Biochemist: A tryptophan on a beta strand marks this site on a PemK/MazF family toxin, from a type II toxin-antitoxin system of Lactobacillaceae. The binder is a nanobody, and numbering is sequential along each chain.

The target is: MAKKLYWAYVSFVDQPGGKERPVLYVREDQDSYFVYRLTTKFANKSPQIQKNYFEIIDWQAAGLPQKSCIDRGRINKLPRATTKLRHIGELTTHDIKRLAAFKS

The starting nanobody is: QVQLQESGGGLVQPGSSLRLSCAASGFTFGLYAMHWVRQAPGKGPEWVSIITAFFGIKNYATSVKGRFSISRDNPSKTLYLQMNSLRPEDSAVYYCAREKYDSYDDGESNDIDYRGQGTQVTVSS

The two are predicted to dock like this:
């Protein structure tokens, strides 16, 4: 079961511009994408927040530019109308097995 | 070491065009959103433009929209700013700036982590 990573571009709501963010794709419906956000700021978070962070071991093989964690603390709902996705890559089998065992 | 080296500035008359270049090294250029920022004497920094890394989305400050055009060439690791219809108020040191990779964790801001030494643009008659 592939775990696909994307760059997501999300427009700002009340001003021009937007932000590109790496995400783990979960699912979509007619109106939305459902994703987990990736972060590189793992070490500077409280222990309570860090409990939700899944470290991607094989981040380079997955196509990421630096060590990243998946924030499993909440699923993010992104509107399809204003969200662009660009495929980065996929988690390795090693990290997929680790993610399946991860409890948050 | 991250390095950003701007060039292409100069002294020009109002209405002229200039093309600024920024040579990047020490990082994977194509993975970062890039900015132009300018600073006139006695004033704070003014954001000018952005080009995003993956979708190439471009935005501009209201003061330059329609006159300036940002672009990038990822194979040559070069950022550009085409400046047309230059005005005396465009006179400033122009800086190439790299956006922090994971700035989205700190909210909806475009945090800069590196900028170059700058190139002077002077527009006077």
């Amino acid at each position: 079961m592939a775990k696909k990573l994307y760059w997501a571009y999300v427009s700002f709501v009340d001003q021009p511009g937007g932000k590109e963010r790496p995400v783990l794709y979960v699912r979509e419906d007619q109106d939305s994408y459902f994703v987990y956000r990736l972060t590189t700021k793992f070490a500077n978070k409280s222990p309570q927040i860090q409990k939700n962070y899944f470290e991607i071991i094989d981040w380079q093989a997955a196509g990421l530019p630096q060590k990243s964690c998946i924030d499993r603390g909440r699923i993010n709902k992104l509107p399809r109308a204003t969200t662009k996705l660009r495929h980065i890559g996929e988690l390795t089998t090693h990290d997929i097995k680790r993610l399946a065992a991860f409890k948050s | 070491q991250v390095q950003l080296q701007e060039s292409g500035g100069g002294l020009v008359q109002p209405g002229s065009s200039l093309r600024l270049s920024c040579a990047a090294s020490g990082f994977t250029f194509g993975l970062y959103a890039m900015h132009w920022v300018r600073q006139a004497p006695g004033k704070g920094p003014e954001w000018v433009s952005i080009i995003t890394a993956f979708f190439g989305i471009k935005n501009y400050a209201t003061s330059v929209k329609g006159r300036f055009s940002i672009s990038r060439d990822n194979p040559s690791k070069t950022l550009y700013l085409q400046m047309n219809s230059l005005r005396p108020e465009d006179s400033a040191v122009y800086y190439c700036a790299r956006e922090k990779y994971d700035s989205y964790d700190d909210g909806e801001s475009n945090d800069i982590d590196y900028r170059g030494q700058g190139t002077q643009v002077t527009v006077s008659s």

Structural biologist: All structures here are computed, and every verdict on binding comes from a predicted interface, not a measurement. Each round mutates the parent, meaning the best design so far.

Biochemist: What does Phe55Arg, in the nanobody's CDR2, do?

Structural biologist: Predicted binding is reduced. Phe55 rests against the target's Trp7, Ala8, Tyr9, Glu20, Lys84, Leu85 and Arg86, whereas the arginine variant cannot be placed reliably. A positive charge probably suits this partly nonpolar, partly basic pocket poorly.

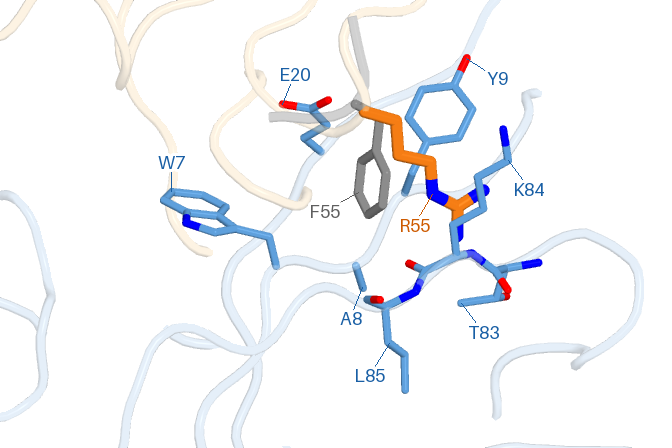
Phe55Arg near target Trp7, Tyr9, Glu20 and Lys84, with the old side chain gray, the new one orange and target residues blue. In every panel, a dashed line is a polar contact in that particular model; the text counts only contacts that most of the models share.

Biochemist: And Phe55Trp, with Tyr101Ile and Tyr104Trp in CDR3?

Structural biologist: That is a poorer predicted binder, with no dependable pose. In the parent, Tyr101 lies against target Trp7, Pro22, Thr40, Pro65 and Gln66, and Tyr104 against Lys19, Arg21 and Arg37. These rings change along with Phe55, so no single mutation takes the blame.

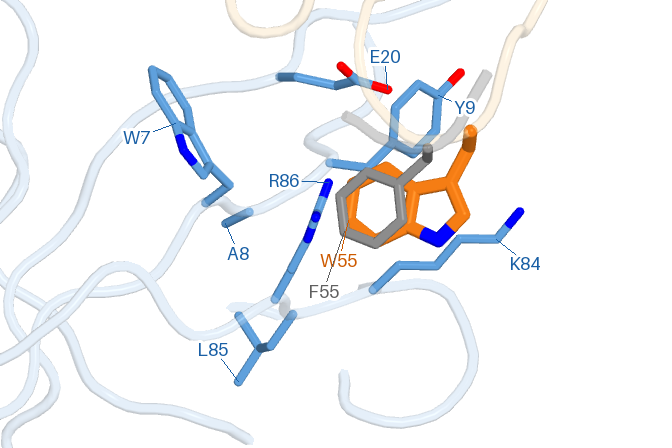
Phe55Trp among target Trp7, Tyr9, Leu85 and Arg86.

Biochemist: How about Ser109Phe in CDR3?

Structural biologist: The modelled interaction gets weaker. Ser109 hydrogen-bonds to target Lys19 through its backbone, and the variant's placement is uncertain. Phenylalanine could make the same backbone bond, so the contacts leave the loss unexplained.

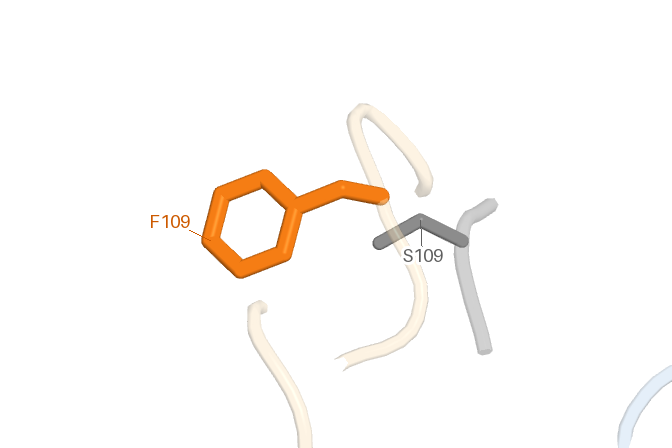
Ser109Phe, with no target residue close enough to be drawn.

Biochemist: What happens with Phe55Lys?

Structural biologist: It is predicted to bind more weakly. The ring that sits between target Trp7 and Leu85 is gone, and no clear pose emerges. As with arginine, a flexible, charged chain seems a poor substitute for a flat hydrophobic face.

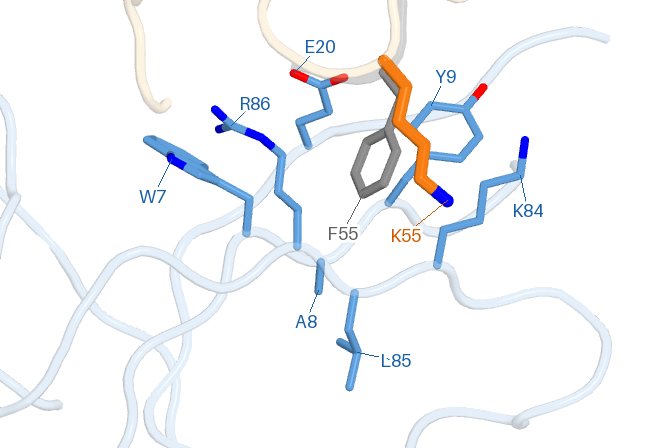
Phe55Lys beside target Trp7, Glu20, Lys84 and Arg86.

Biochemist: And Phe55Tyr?

Structural biologist: Predicted binding is reduced, and the model cannot settle on a pose. Tyrosine only adds a hydroxyl, which suggests that the pocket by target Trp7 and Ala8 has little tolerance for extra length or polarity.

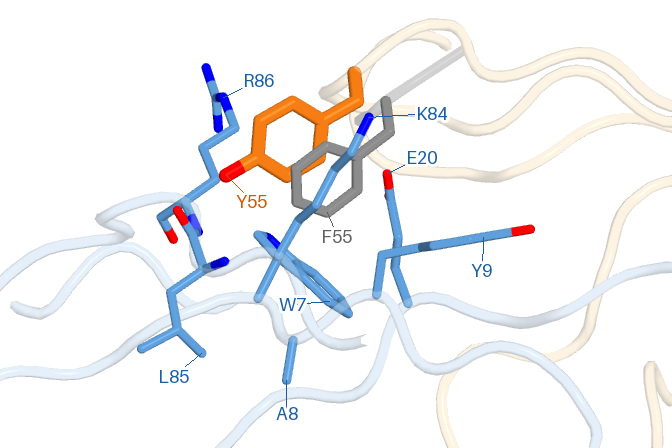
Phe55Tyr with target Trp7, Ala8, Tyr9 and Leu85.

Biochemist: What about Tyr101Leu?

Structural biologist: Predicted binding is essentially unchanged, so the parent stays. Of the tyrosine's target partners, leucine keeps only Gln66. Meanwhile binder Tyr104 trades target Arg37 for Thr39 and gains a backbone hydrogen bond to Arg21, which may compensate. The ring at 101 appears dispensable.

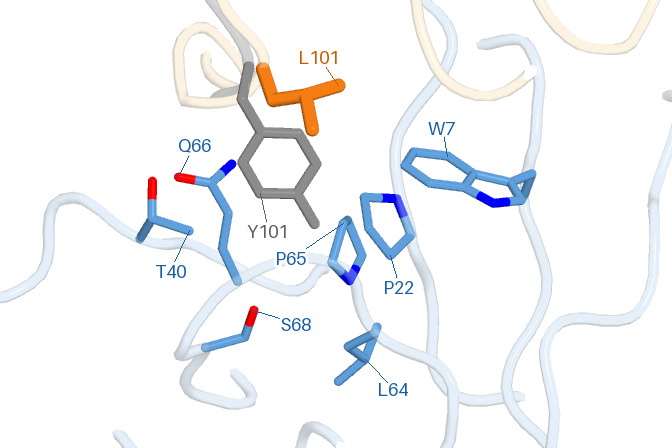
Tyr101Leu near target Trp7, Pro22, Pro65 and Gln66.

Biochemist: How do Phe55Ser, Ile57Leu and Tyr101Trp fare together?

Structural biologist: They make a poorer predicted binder that lacks a trustworthy pose. Serine is probably too small to fill the Phe55 pocket, but Ile57, which leans on target Tyr9 from CDR2, changes too, as does Tyr101. The causes cannot be separated.

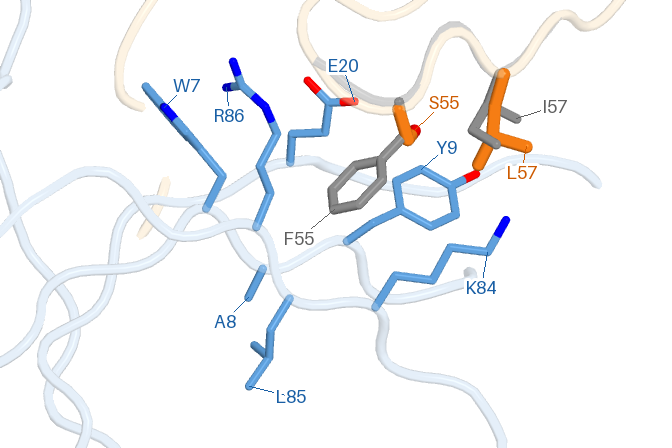
Phe55Ser and Ile57Leu with target Trp7, Tyr9 and Glu20.

Biochemist: What does Asn110Leu in CDR3 give?

Structural biologist: A weaker modelled interaction. Asn110 only grazes target Phe12, Gly18 and Lys19, yet with leucine the nanobody has no reliable placement. Such faint contacts do not explain the result.

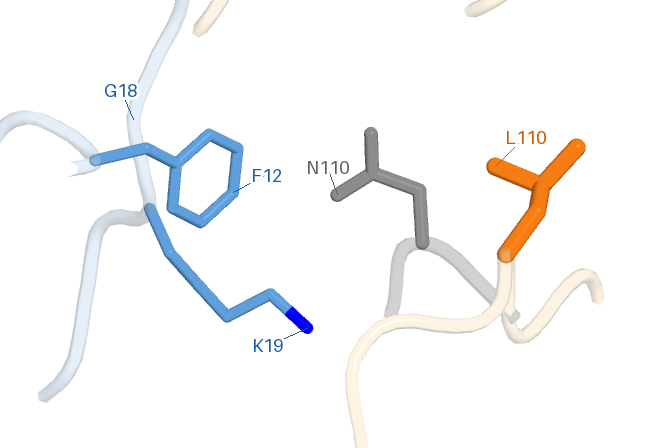
Asn110Leu beside target Phe12, Gly18 and Lys19.

Biochemist: And Asn110Leu combined with Ile57Thr and Asp102Thr?

Structural biologist: This variant is predicted to bind more weakly, and its pose is unresolved. In the parent's CDR3, Asp102 hydrogen-bonds to target Thr39 and the Thr40 backbone. Disturbing that, or Ile57's contact with target Tyr9, may matter, but Asn110Leu is already unfavorable alone.

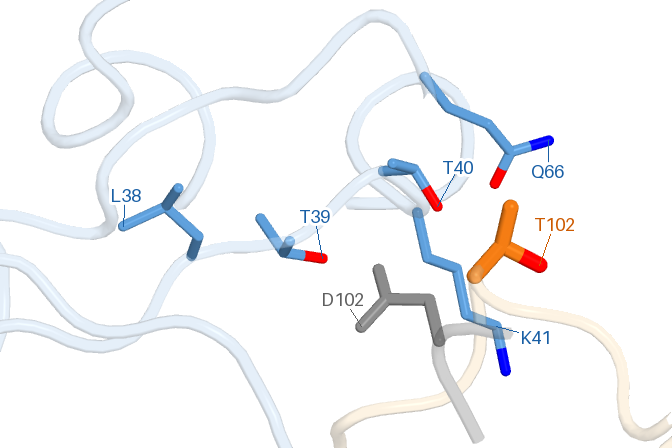
Asp102Thr near target Thr39, Thr40, Lys41 and Gln66.

Biochemist: What about Thr52Gln in CDR2?

Structural biologist: Predicted binding is greatly improved, and this becomes the parent. Threonine touches and hydrogen-bonds to target Glu20. Glutamine still lies against Glu20, but also reaches Tyr9 and hydrogen-bonds to the Gly18 backbone, probably thanks to its longer polar side chain. Binder Trp47 and Asn59 also come to rest on target Pro16 and Gly17.

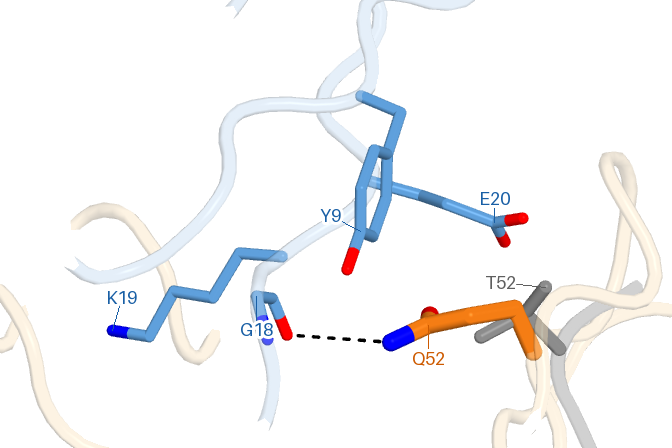
Thr52Gln with target Tyr9, Gly18, Lys19 and Glu20.

Biochemist: How does Gln52Trp do, with Leu31Val and Met34Leu in CDR1?

Structural biologist: The modelled interaction gets weaker. Tryptophan covers target Tyr9, Lys19 and Glu20 but lacks the bond to Gly18. Valine at 31 keeps target Pro65 and loses Gln66, while position 34 has no lasting contact either way. The missing hydrogen bond may contribute, though this round does not isolate it.

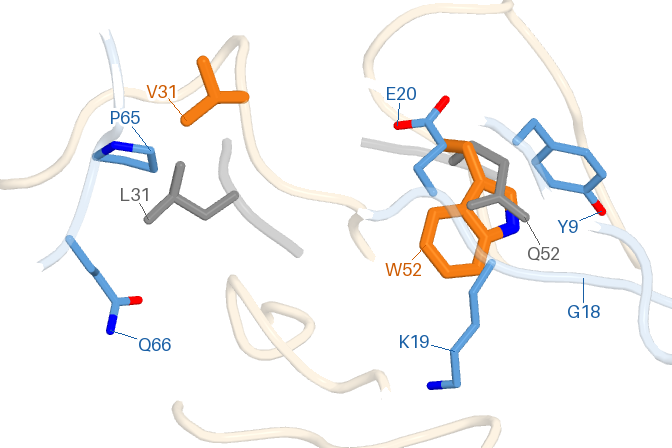
Gln52Trp and Leu31Val with target Tyr9, Gly18, Pro65 and Gln66.

Biochemist: And Lys100Ala in CDR3?

Structural biologist: It is a much poorer predicted binder. Lys100 sits near target Lys41, so removing its charge might be expected to help. Yet alanine merely brushes target Lys19, and Gln52 loses its bond to target Gly18, although binder Glu99 gains a salt bridge to Lys19. The lysine's own contacts do not explain this; perhaps it supports the loop's shape.

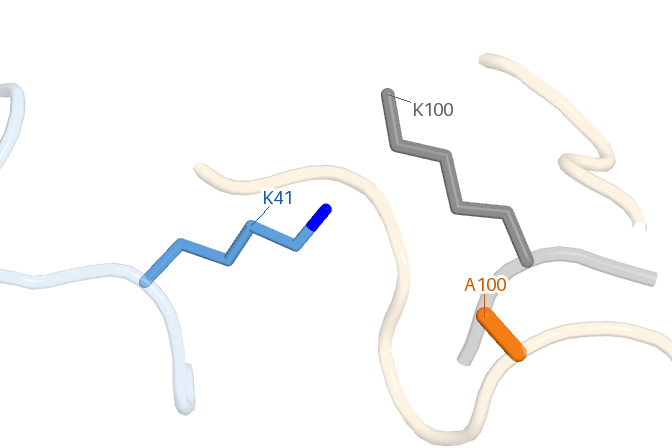
Lys100Ala beside target Lys41.

Biochemist: What comes of Phe54Arg in CDR2, with Gly107Tyr and Asn110Leu in CDR3?

Structural biologist: Predicted binding is reduced, and the pose shifts. Arg54 stays against target Trp7 and adds a salt bridge to Glu20. Tyr107 leans on target Lys19, replacing glycine's backbone bond. Leu110 loses the contacts that asparagine makes in this parent with target Phe12 and the Gly18 backbone. A new salt bridge evidently does not guarantee a net gain.

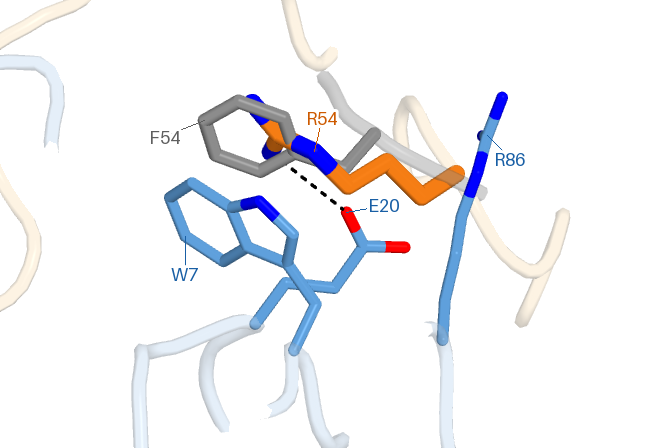
Phe54Arg with target Trp7, Glu20 and Arg86.

Biochemist: What does Ser103Tyr in CDR3 do?

Structural biologist: Predicted binding stays about level, and the parent is kept. Serine offers a backbone bond to target Lys19. Tyrosine instead nestles among Trp7, Arg21, Pro22, Leu38, Thr39 and Thr40 and hydrogen-bonds to Ser68. Binder Leu31 and Trp47 lose their packing, however, which may cancel the benefit.

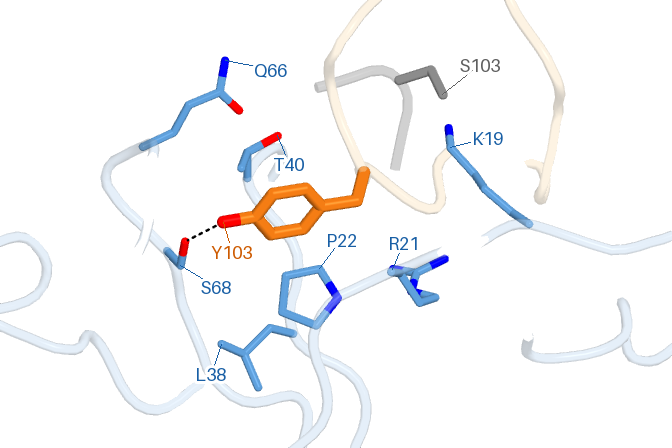
Ser103Tyr among target Arg21, Pro22, Leu38, Thr40 and Ser68.

Biochemist: And Ser103Tyr together with Gly107Trp and Ser109Glu?

Structural biologist: This design is predicted to bind far more tightly and becomes the parent. The old residues all bond to target Lys19 through their backbones; in a shifted pose, their replacements spread across the target. Tyr103 fills the hollow by Trp7 and Pro22, hydrogen-bonding to Thr39, Thr40 and Ser68. Trp107 lies on Phe12, Gln15 and Gly17 and bonds to the Pro16 backbone. Glu109 rests on Lys41 and forms a salt bridge with Lys45. Since Ser103Tyr alone is neutral, the gain seems to need at least one of its companions, but the shares are unknown.

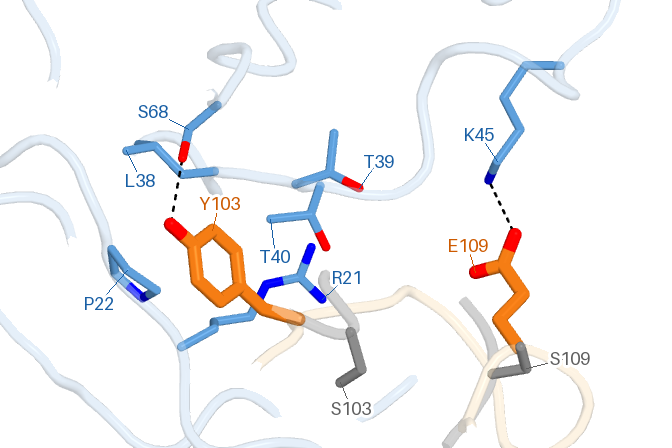
Ser103Tyr and Ser109Glu with target Pro22, Thr39, Thr40, Lys45 and Ser68.

Biochemist: How about Asp102Gln?

Structural biologist: The modelled interaction gets much weaker. Asp102 now hydrogen-bonds to target Thr40 and Gln66 and forms a salt bridge with Lys41, whereas glutamine only skims Lys19, Thr40 and Lys41. A short, negatively charged side chain appears to suit this polar spot beside a lysine.

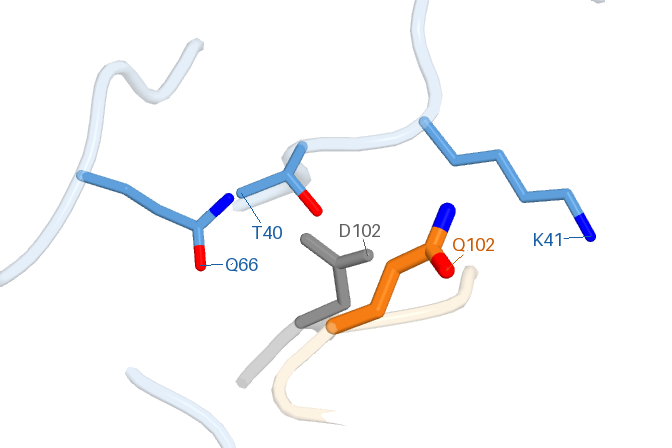
Asp102Gln near target Thr40, Lys41 and Gln66.

Biochemist: What happens with Tyr101Arg?

Structural biologist: It is a better predicted binder and is carried forward. Arginine keeps the contact with target Pro65 and the backbone bond to Gln66 but leaves Trp7, while binder Glu109 gains a backbone bond to target Lys41. As with leucine, the ring seems unnecessary. Arginine forms no salt bridge with the target, so the contacts only partly explain the gain.

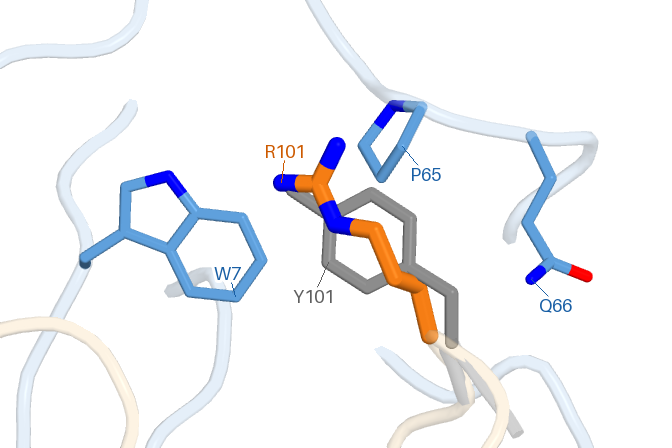
Tyr101Arg beside target Trp7, Pro65 and Gln66.

Biochemist: And Phe55Tyr on this parent?

Structural biologist: Predicted binding is sharply reduced. Tyrosine retains the backbone bond to target Glu20 and touches Lys84, but no longer packs against Trp7, Ala8, Glu20, Leu85 or Arg86. Binder Gln52, Arg101 and Asp102 also lose hydrogen bonds. Presumably the hydroxyl keeps the ring from seating, consistent with its earlier round.

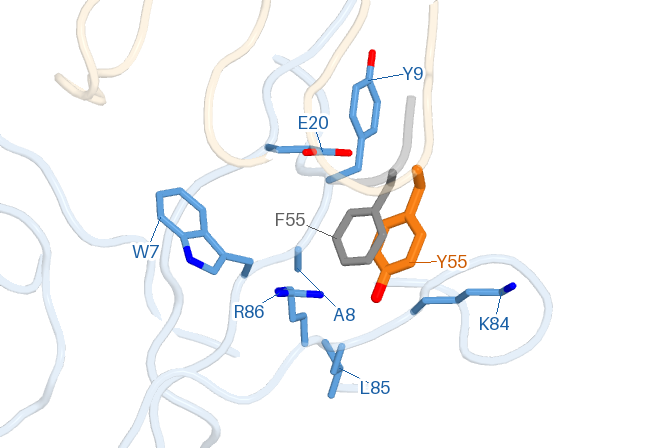
Phe55Tyr among target Trp7, Ala8, Glu20, Lys84 and Arg86.

Biochemist: Which design comes out best overall?

Structural biologist: The one carrying Thr52Gln, Tyr101Arg, Ser103Tyr, Gly107Trp and Ser109Glu. It is a far better predicted binder than the start, with a confidently modelled interface.

Its sequence is: QVQLQESGGGLVQPGSSLRLSCAASGFTFGLYAMHWVRQAPGKGPEWVSIIQAFFGIKNYATSVKGRFSISRDNPSKTLYLQMNSLRPEDSAVYYCAREKRDYYDDWEENDIDYRGQGTQVTVSS

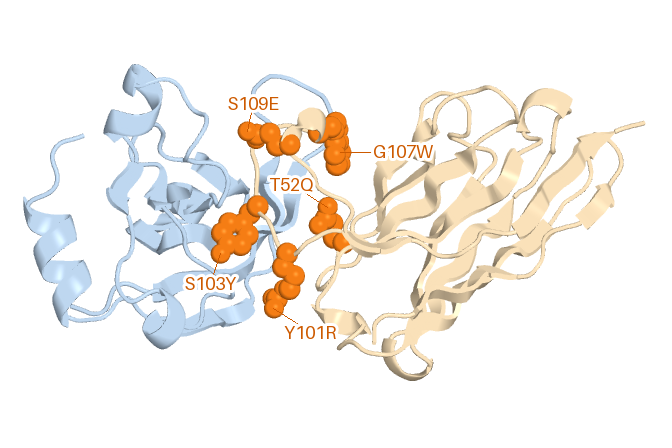
The whole final complex, with the target pale blue, the binder pale orange and side chains that differ from the start as orange spheres.

Biochemist: So what does this target want from a binder?

Structural biologist: In CDR2, the predictions favor phenylalanine at 55 in the pocket by target Trp7 and Leu85, with Phe54 alongside and the loop's backbone bonded to target Glu20. At 52 they favor glutamine, long and polar enough to reach target Tyr9 and the neighboring backbone.

In CDR3, they favor aspartate at 102 facing target Lys41, and arginine over tyrosine at 101. Tyr103, Trp107 and Glu109 are favored as a set, placing aromatic rings by target Pro22 and Phe12 and an acid by Lys45. Binder Asp105 also pairs with target Arg21, Arg37 and Lys45, though no round tests it.

The predictions argue against positive charge or even an added hydroxyl at 55, glutamine at 102, phenylalanine at 109, leucine at 110 and alanine at 100. Lys100 and Asn110 show that a binder residue with few useful target contacts can still be costly to replace in the model.